# A nanobody against a TerB family protein

A glutamate sits partway along a helix of the target, among leucines and other acidic residues. That helix belongs to the binding site on a TerB family tellurite resistance protein from Candidatus Hydrogenedentes, whose sequence here may be a single domain. The binder is a 117-residue nanobody.

Target: MLERLNRHEQRCLMELLVYLTRADHTVMEAKREMLREYSELLEVELDSLDKTLTPEEVVPQFQSPASRVIVLQELFRLARLDGNFTIIEQSVLLDIASMMGFPMELVQKIETWVVDGLEWTLRGEDLLDEAAHTILRKA

Starting nanobody: QVQLVESGGGLVQAGGSLRLSCAASGIIISGYFMAWYRQDPGKQRALVARILSEEYIRYDDSVKGRFTISRDNAKNTVHLQMNSLKPEDTAVYYCNAFDYNERKKYWGQGTQVTVSS

Backbone model:
């Protein structure tokens, strides 16, 4: 999905991901590791970002519905993938979604899609465990 | 060292209730996907309930409406309230913590639940 964003949009996504992480001062190391993974994947250096930018300044850079959906999907992934979605993160995410023009029903569908993907991943881990018990066994 | 310790299992008559507890140490449970699994003799562990977040909880269809998973982040504990128990709920129940970033599961030693007719 990220490859559907142009280079400028990828940098703007990184700005919003960093903003979301900085808004919550918890010591959840997993979110910081995810930012490094995004930085490597998108080839955007974290030190090159303008940490003074606000969502109001960055959101207008996403001019297509598809780019706005992808951005919101990635923000929800960052927020939820460590199992700890805080009230601060929820407030920031809903503000960004409102700025992007999403009605609440569509925000809920996007969030549900992210959560369903997480459940699909966790079920995939259970299949790995089953396979380890079932195939490539000795005699 | 990560340690999960289950308690609250035992023998109960059909229609009764039990509350399982899982005390975690060596991890902070809010950073993990916490779950309960069950294991029948000769079978693999099967998911009973999982907390994806406080708003998103998943249950196996066979326990939906009867079991409730919850967590207390302040006490670093996870619970499974088991109501309207049936003989087919008889199994060893395991607490599970999943580290998404390391793709690693941690397991407790299990607690036996036995439901008599």
């Amino acid at each position: 999905m990220l490859e559907r964003l142009n280079r400028h949009e990828q940098r703007c996504l990184m700005e919003l991901l960093v903003y979301l992480t900085r808004a919550d001062h918890t010591v959840m190391e997993a979110k910081r590791e995810m930012l490094r993974e995004y930085s490597e994947l998108l080839e955007v250096e974290l030190d090159s970002l303008d940490k003074t930018l606000t969502p109001e300044e960055v959101v207008p850079q996403f001019q297509s519905p598809a780019s706005r959906v992808i951005v919101l999907q990635e923000l929800f992934r960052l927020a939820r993938l460590d199992g700890n979605f805080t009230i601060i993160e929820q407030s920031v995410l809903l503000d960004i979604a409102s700025m992007m023009g999403f009605p609440m029903e569509l925000v809920q569908k996007i969030e549900t899609w992210v959560v369903d993907g997480l459940e699909w991943t966790l079920r995939g881990e259970d299949l790995l465990d089953e396979a380890a018990h079932t195939i490539l066994r000795k005699a | 060292q990560v340690q999960l310790v289950e308690s609250g299992g035992g023998l109960v008559q059909a229609g009764g209730s039990l509350r399982l507890s899982c005390a975690a140490s060596g991890i902070i449970i809010s950073g993990y996907f916490m779950a309960w699994y069950r294991q029948d003799p000769g079978k693999q562990r099967a998911l009973v309930a999982r907390i994806l977040s406080e708003e998103y909880i998943r249950y196996d269809d066979s326990v939906k409406g009867r079991f409730t998973i919850s967590r207390d982040n302040a006490k670093n504990t996870v619970h499974l309230q088991m109501n309207s128990l049936k003989p087919e709920d008889t199994a060893v129940y395991y607490c599970n913590a999943f580290d998404y970033n390391e793709r690693k599961k941690y397991w407790g030693q299990g607690t036996q639940v036995t439901v008599s007719s």

All structures and outcomes here are computed predictions, with no measured affinity behind them. Numbering is sequential along each chain, without an antibody scheme. Each design makes swaps in the reference, the best nanobody so far, and is compared with it.

## Leucine 52 to glycine, tyrosine 56 to phenylalanine

What happens when both CDR2 side chains are trimmed?

Result: A large predicted loss, so the starting nanobody remains the reference. In it, Leu52 rests on target Leu118, while Tyr56 lies against target Arg80, Glu111 and Val115 and hydrogen-bonds to Glu111. The variant has no reliable pose. Losing a hydrophobic side chain, a hydroxyl or both could be responsible.

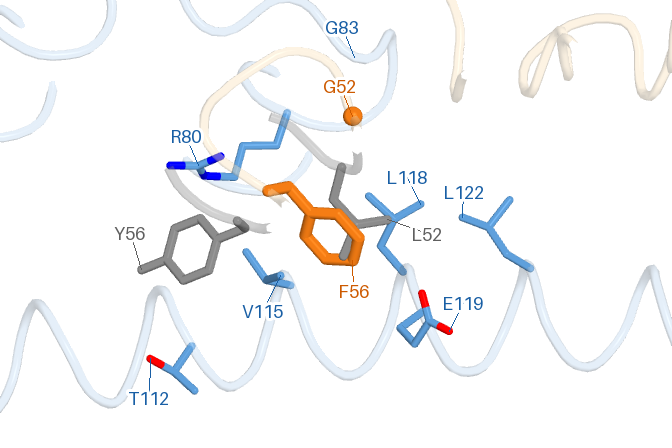
Leucine 52 to glycine and tyrosine 56 to phenylalanine are laid onto the reference pose near target Arg80, Val115 and Leu118, with old side chains gray, new ones orange and target residues blue. Each close-up shows one of several predicted models, with close polar atoms joined by dashes; the description keeps to bonds found in a majority of the models.

## Arginine 58 to lysine

Can one positive residue stand in for another in CDR2?

Result: Predicted binding is about the same, and the swap is not kept. Arg58 forms a salt bridge with target Asp116 and touches Glu119. Lysine retains only the Glu119 contact, suggesting that this bridge contributes little.

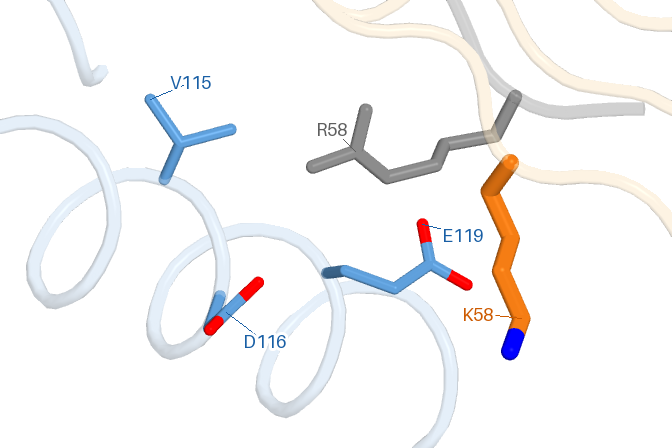
Arginine 58 to lysine is shown beside target Val115, Asp116 and Glu119.

## Leucine 52 to phenylalanine, serine 53 to proline

How does CDR2 take two neighboring rings?

Result: The pair is expected to hurt and is dropped. Phe52 extends leucine's contact with target Leu118 to Val115 and Glu119. Pro53 touches target Gly83 but lacks serine's hydrogen bond to Arg80. Binder Glu54 gains contact with target Phe85, while binder Glu55 loses its salt bridge to Arg80. Broader contact does not ensure a better fit, though neither swap can be blamed separately.

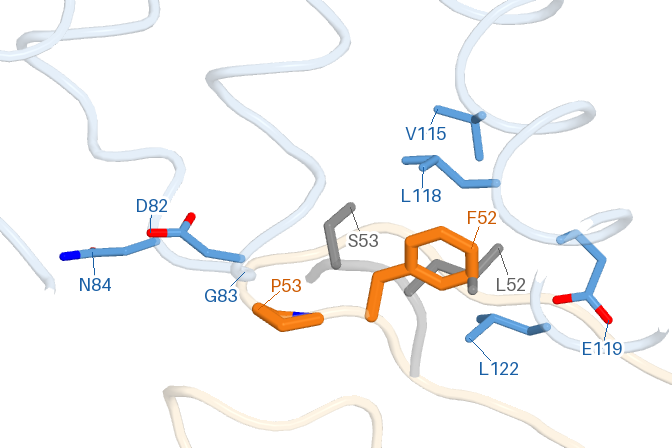
Leucine 52 to phenylalanine and serine 53 to proline appear with target Gly83, Val115, Leu118 and Glu119.

## Arginine 58 to tyrosine, tyrosine 100 to arginine

What if CDR2 and CDR3 trade residue types?

Result: A predicted gain, and both swaps enter the reference. Tyr58 replaces the salt bridge to target Asp116 with hydrogen bonds to its side chain and backbone, and lies against Asp116 and Glu119. Arg100 keeps tyrosine's contact with target Leu81, exchanging Leu118 and Thr121 for Asp82.

Elsewhere, binder Tyr56 gains a hydrogen bond to target Thr112, while binder Phe98 and Lys105 stop packing against target Glu125. The new hydrogen bonds are a plausible benefit, but the credit cannot be divided between the swaps.

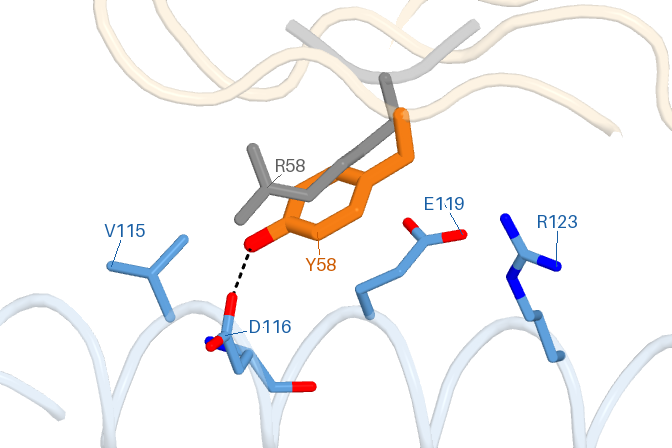
Arginine 58 to tyrosine is drawn with target Val115, Asp116, Glu119 and Arg123.

## Arginine 50 to phenylalanine

Can an aromatic ring serve at the start of CDR2?

Result: This swap is expected to hurt badly and is discarded. Arg50 lies against target Leu122 and forms salt bridges with Glu119 and Asp126. With phenylalanine, the model finds no convincing placement, probably because a neutral ring cannot pair with those carboxylates.

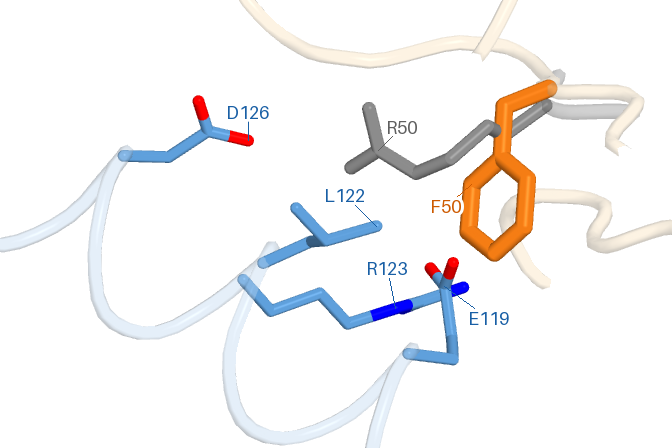
Arginine 50 to phenylalanine is overlaid on the reference pose near target Glu119, Leu122 and Asp126.

## Glycine 31 to isoleucine

What does a branched side chain do here in CDR1?

Result: The prediction hardly moves, so glycine stays. Gly31 only grazes target Asp82 and Gly83, whereas isoleucine rests on Asn84. Binder Tyr56 also gains a hydrogen bond to target Gln108, and binder Arg100 reaches target Leu118. There seems to be room here, but little reward for filling it.

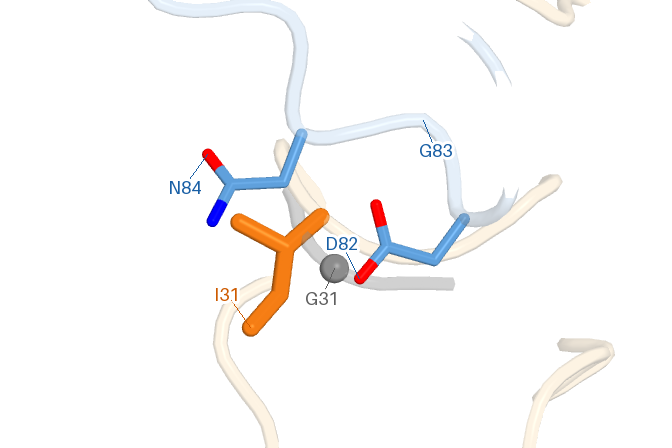
Glycine 31 to isoleucine is shown beside target Asp82, Gly83 and Asn84.

## Arginine 50 to glutamate, tyrosine 59 to aspartate

How does CDR2 fare with two more acids?

Result: The predicted loss is large, and the reference stands. No dependable pose emerges. Glu50 would put a negative charge where arginine pairs with target Glu119 and Asp126, making repulsion a likely cause. Tyr59 only brushes target Arg123, but a cost from aspartate cannot be excluded.

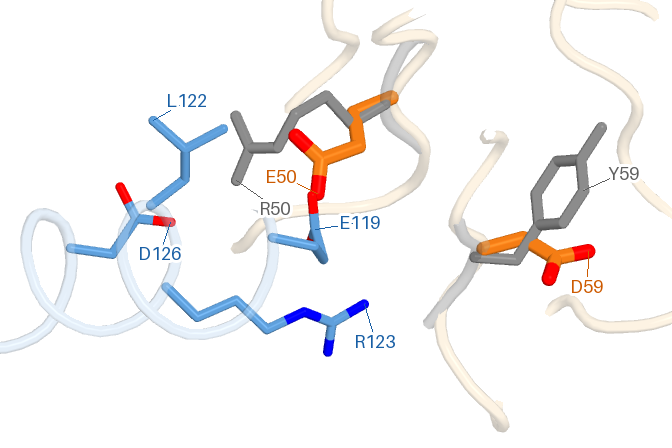
Arginine 50 to glutamate and tyrosine 59 to aspartate are set on the reference pose near target Glu119, Arg123 and Asp126.

## Serine 30 to alanine

Does this CDR1 hydroxyl matter?

Result: No real change is predicted, and serine is retained. Both residues make only glancing contact with target Gly83, so the hydroxyl appears to add little.

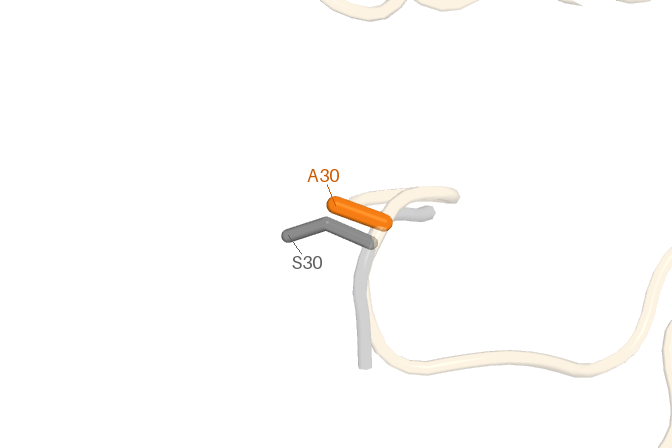
Serine 30 to alanine is shown with no target residue close enough to draw.

## Leucine 52 to isoleucine

What comes of moving a branch in this CDR2 side chain?

Result: The swap is expected to help, and Ile52 joins the reference. Leucine touches target Leu118 and Glu119, while isoleucine touches Val115 and Leu118. Branching nearer the backbone may fit that hydrophobic pair better. The gain comes even though binder Glu55 loses its salt bridge to target Arg80.

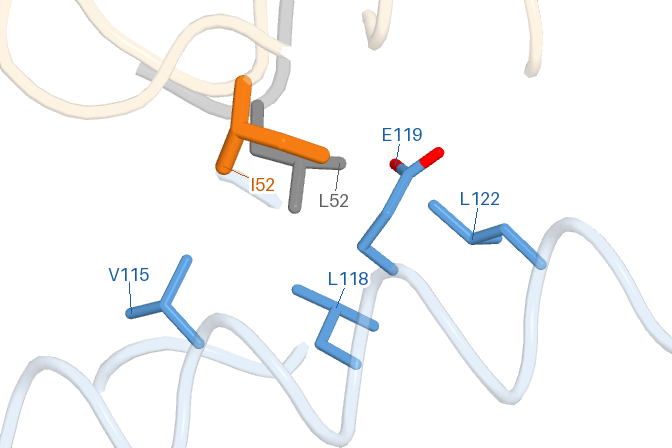
Leucine 52 to isoleucine appears with target Val115, Leu118, Glu119 and Leu122.

## Glutamate 55 to aspartate, asparagine 101 to serine

What follows from shortening polar residues in CDR2 and CDR3?

Result: Predicted binding holds roughly level, and neither swap is adopted. Glu55 scarcely reaches target Arg80, and aspartate makes no lasting contact. Ser101 still touches target Ala30 but loses asparagine's hydrogen bond to its backbone. Binder Arg100 shifts from target Asp82 to Leu118. These contacts seem adjustable, unless opposing effects cancel.

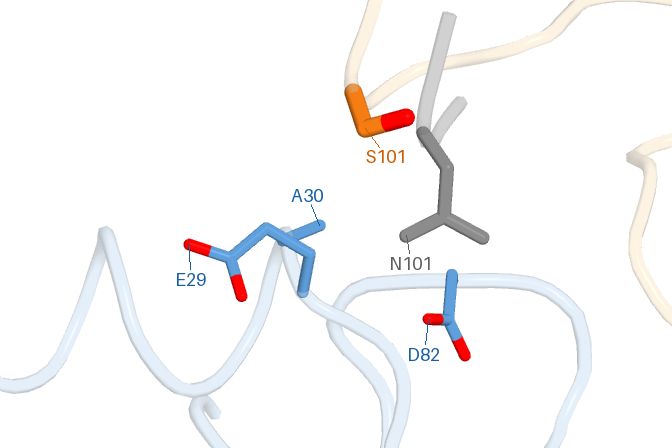
Asparagine 101 to serine is drawn with target Glu29, Ala30 and Asp82.

## Tyrosine 58 to glutamine

Can a flexible amide replace this CDR2 ring?

Result: Glutamine brings a large predicted loss and is rejected. Tyr58 covers target Val115, Asp116 and Glu119 and hydrogen-bonds to Asp116, but glutamine touches only Glu119. The pose shifts, breaking binder Arg50's salt bridge to target Glu119, binder Tyr56's hydrogen bond to target Glu111 and binder Leu47's contact with target Arg123. Tyrosine may help hold its neighbors in place.

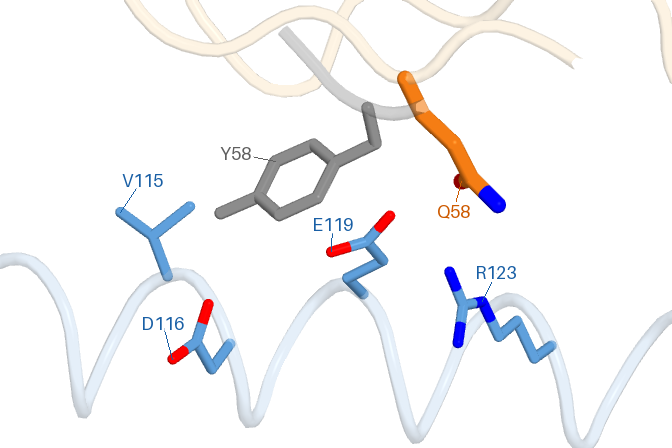
Tyrosine 58 to glutamine is shown beside target Val115, Asp116 and Glu119.

## Tyrosine 58 to tryptophan

How about a larger ring at the same position?

Result: Tryptophan is expected to hurt greatly, so Tyr58 stays. Of tyrosine's partners, only target Glu119 remains. Binder Tyr56 loses its hydrogen bond to target Thr112, and binder Gln44 and Arg100 leave target His133 and Asp82, respectively. Aromatic character alone seems insufficient, with tyrosine's shape and hydroxyl probably suiting Asp116 better.

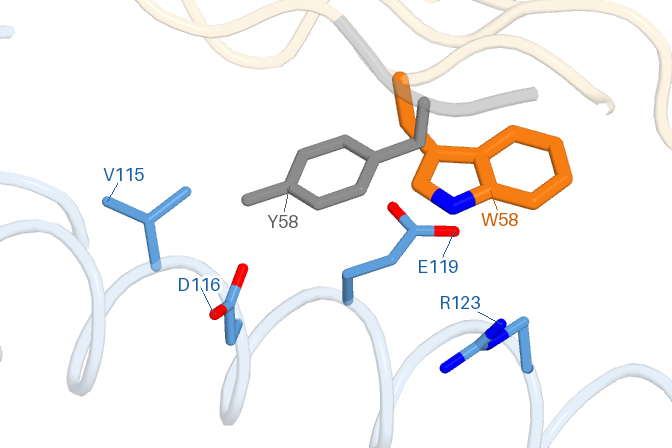
Tyrosine 58 to tryptophan appears with target Val115, Asp116 and Glu119.

## Phenylalanine 33 to leucine

Will a smaller hydrophobic residue do in CDR1?

Result: A predicted loss leaves Phe33 in place. Its ring spans target Asp82 and Gly83 in a loop and Leu118 and Leu122 on the helix. Leucine reaches only Leu122, and is probably too small to connect the two surfaces.

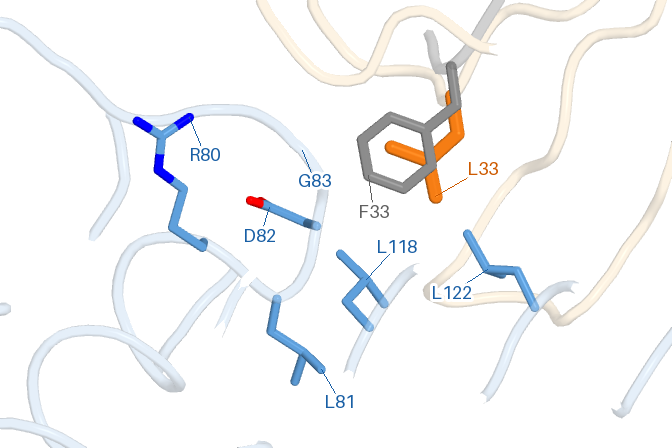
Phenylalanine 33 to leucine is drawn with target Asp82, Gly83, Leu118 and Leu122.

## Arginine 50 to tyrosine

Can a ring with a hydroxyl take over this CDR2 position?

Result: The design suffers a large predicted loss and is set aside. In the reference, Arg50 touches target Leu122 and forms a salt bridge with Glu119. The tyrosine variant cannot be placed reliably. As with phenylalanine and glutamate, the missing positive charge is a likely cause.

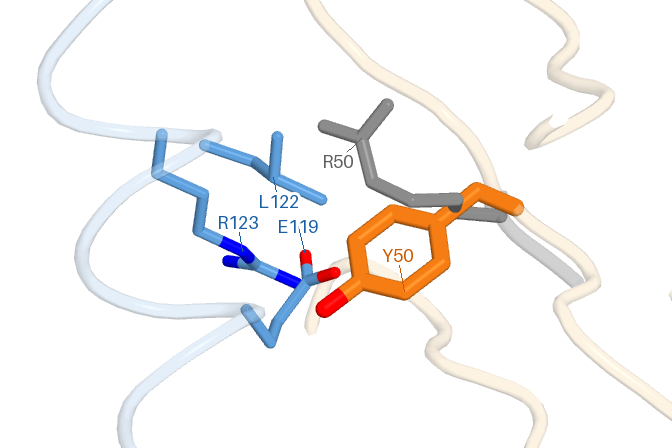
Arginine 50 to tyrosine is laid onto the reference pose near target Glu119, Leu122 and Arg123.

## Tyrosine 59 to proline

What does a backbone constraint do at the end of CDR2?

Result: Proline is expected to help and is carried into the reference. Both residues merely skim target Arg123, so direct contact does not explain the gain. Elsewhere, binder Arg50 regains its salt bridge to target Asp126, binder Ile52 reaches target Glu119, and framework Gln44 hydrogen-bonds to target Thr134. Proline may subtly reposition the binder's backbone.

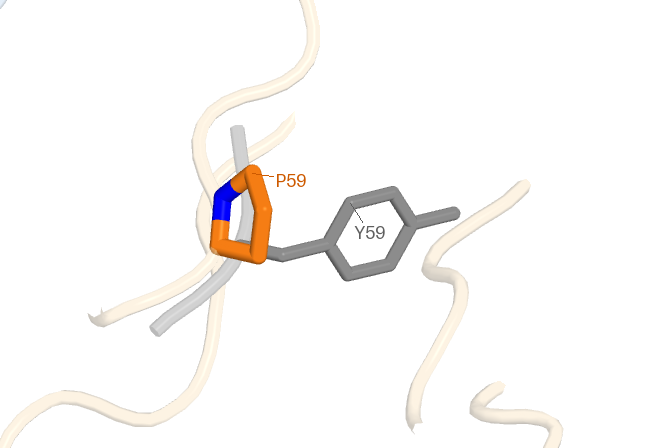
Tyrosine 59 to proline is shown with no target residue near enough to draw.

## Glycine 31 to isoleucine, glutamate 54 to aspartate

How does the CDR1 isoleucine combine with a shorter CDR2 acid?

Result: The pair is predicted to be about neutral and is not kept. Ile31 again meets target Asn84, where glycine only grazes Asp82. Neither acid at binder position 54 contacts the target steadily. Binder Tyr56 trades its hydrogen bond with target Glu111 for one with Gln108, possibly an even exchange.

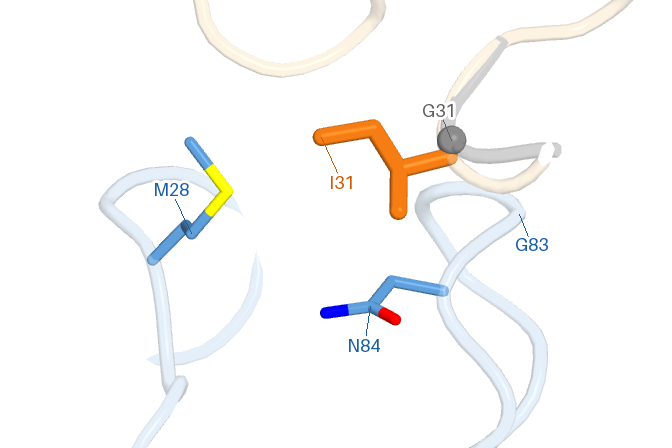
Glycine 31 to isoleucine appears with target Met28, Gly83 and Asn84.

## Serine 30 to histidine, isoleucine 52 to aspartate

What do an imidazole in CDR1 and an acid in CDR2 do together?

Result: They are expected to hurt severely, and the reference is unchanged. No trustworthy pose is found. Ser30 lightly touches target Gly83 and Asn84, while Ile52 sits against target Val115, Leu118 and Glu119. Aspartate would bring a charge onto hydrophobic residues beside another acid, making it the likelier cause, although histidine is not tested alone.

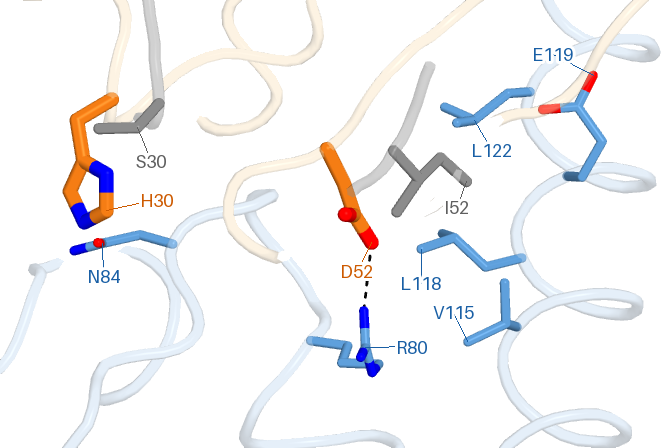
Serine 30 to histidine and isoleucine 52 to aspartate are overlaid on the reference pose near target Asn84, Val115, Leu118 and Glu119.

## The resulting nanobody

The best design carries leucine 52 to isoleucine, arginine 58 to tyrosine, tyrosine 59 to proline and tyrosine 100 to arginine. It shows a large predicted gain over the start, with a confidently modelled interface.

Final nanobody: QVQLVESGGGLVQAGGSLRLSCAASGIIISGYFMAWYRQDPGKQRALVARIISEEYIYPDDSVKGRFTISRDNAKNTVHLQMNSLKPEDTAVYYCNAFDRNERKKYWGQGTQVTVSS

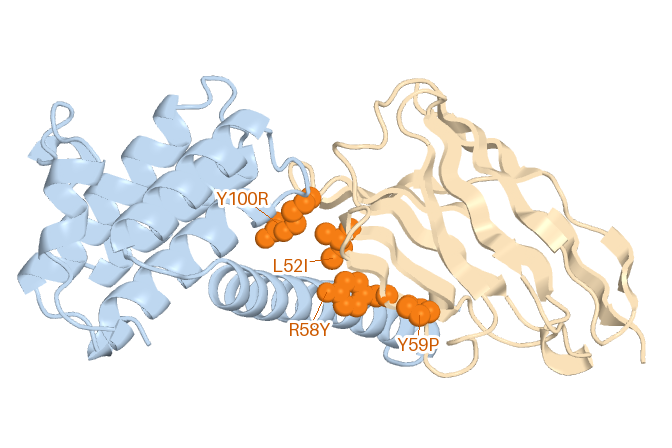
The whole final complex shows the target in pale blue, the binder in pale orange and side chains that differ from the start as orange spheres.

## What this target wants

The predictions favor a binder that serves both the acidic and the hydrophobic residues of the target helix. They favor arginine at binder position 50 for target Glu119 and Asp126, and tyrosine at 58 for target Asp116. Isoleucine at 52 suits target Val115 and Leu118, and phenylalanine at 33 links Leu118 and Leu122 to the nearby loop. Proline at 59 appears to help indirectly.

Binder Tyr56 contacts target Arg80, Glu111 and Thr112, and binder Lys105 pairs with target Asp126 and Asp129, though neither is tested alone. Arg100 likewise has no separate evidence. Binder positions 30, 31, 54, 55 and 101 accommodate some swaps without a predicted gain.

The predictions argue against aromatic residues at 50, glutamine or tryptophan at 58, and leucine at 33. With less certainty, because these swaps come in pairs, they also disfavor glutamate at 50 and glycine, phenylalanine or aspartate at 52.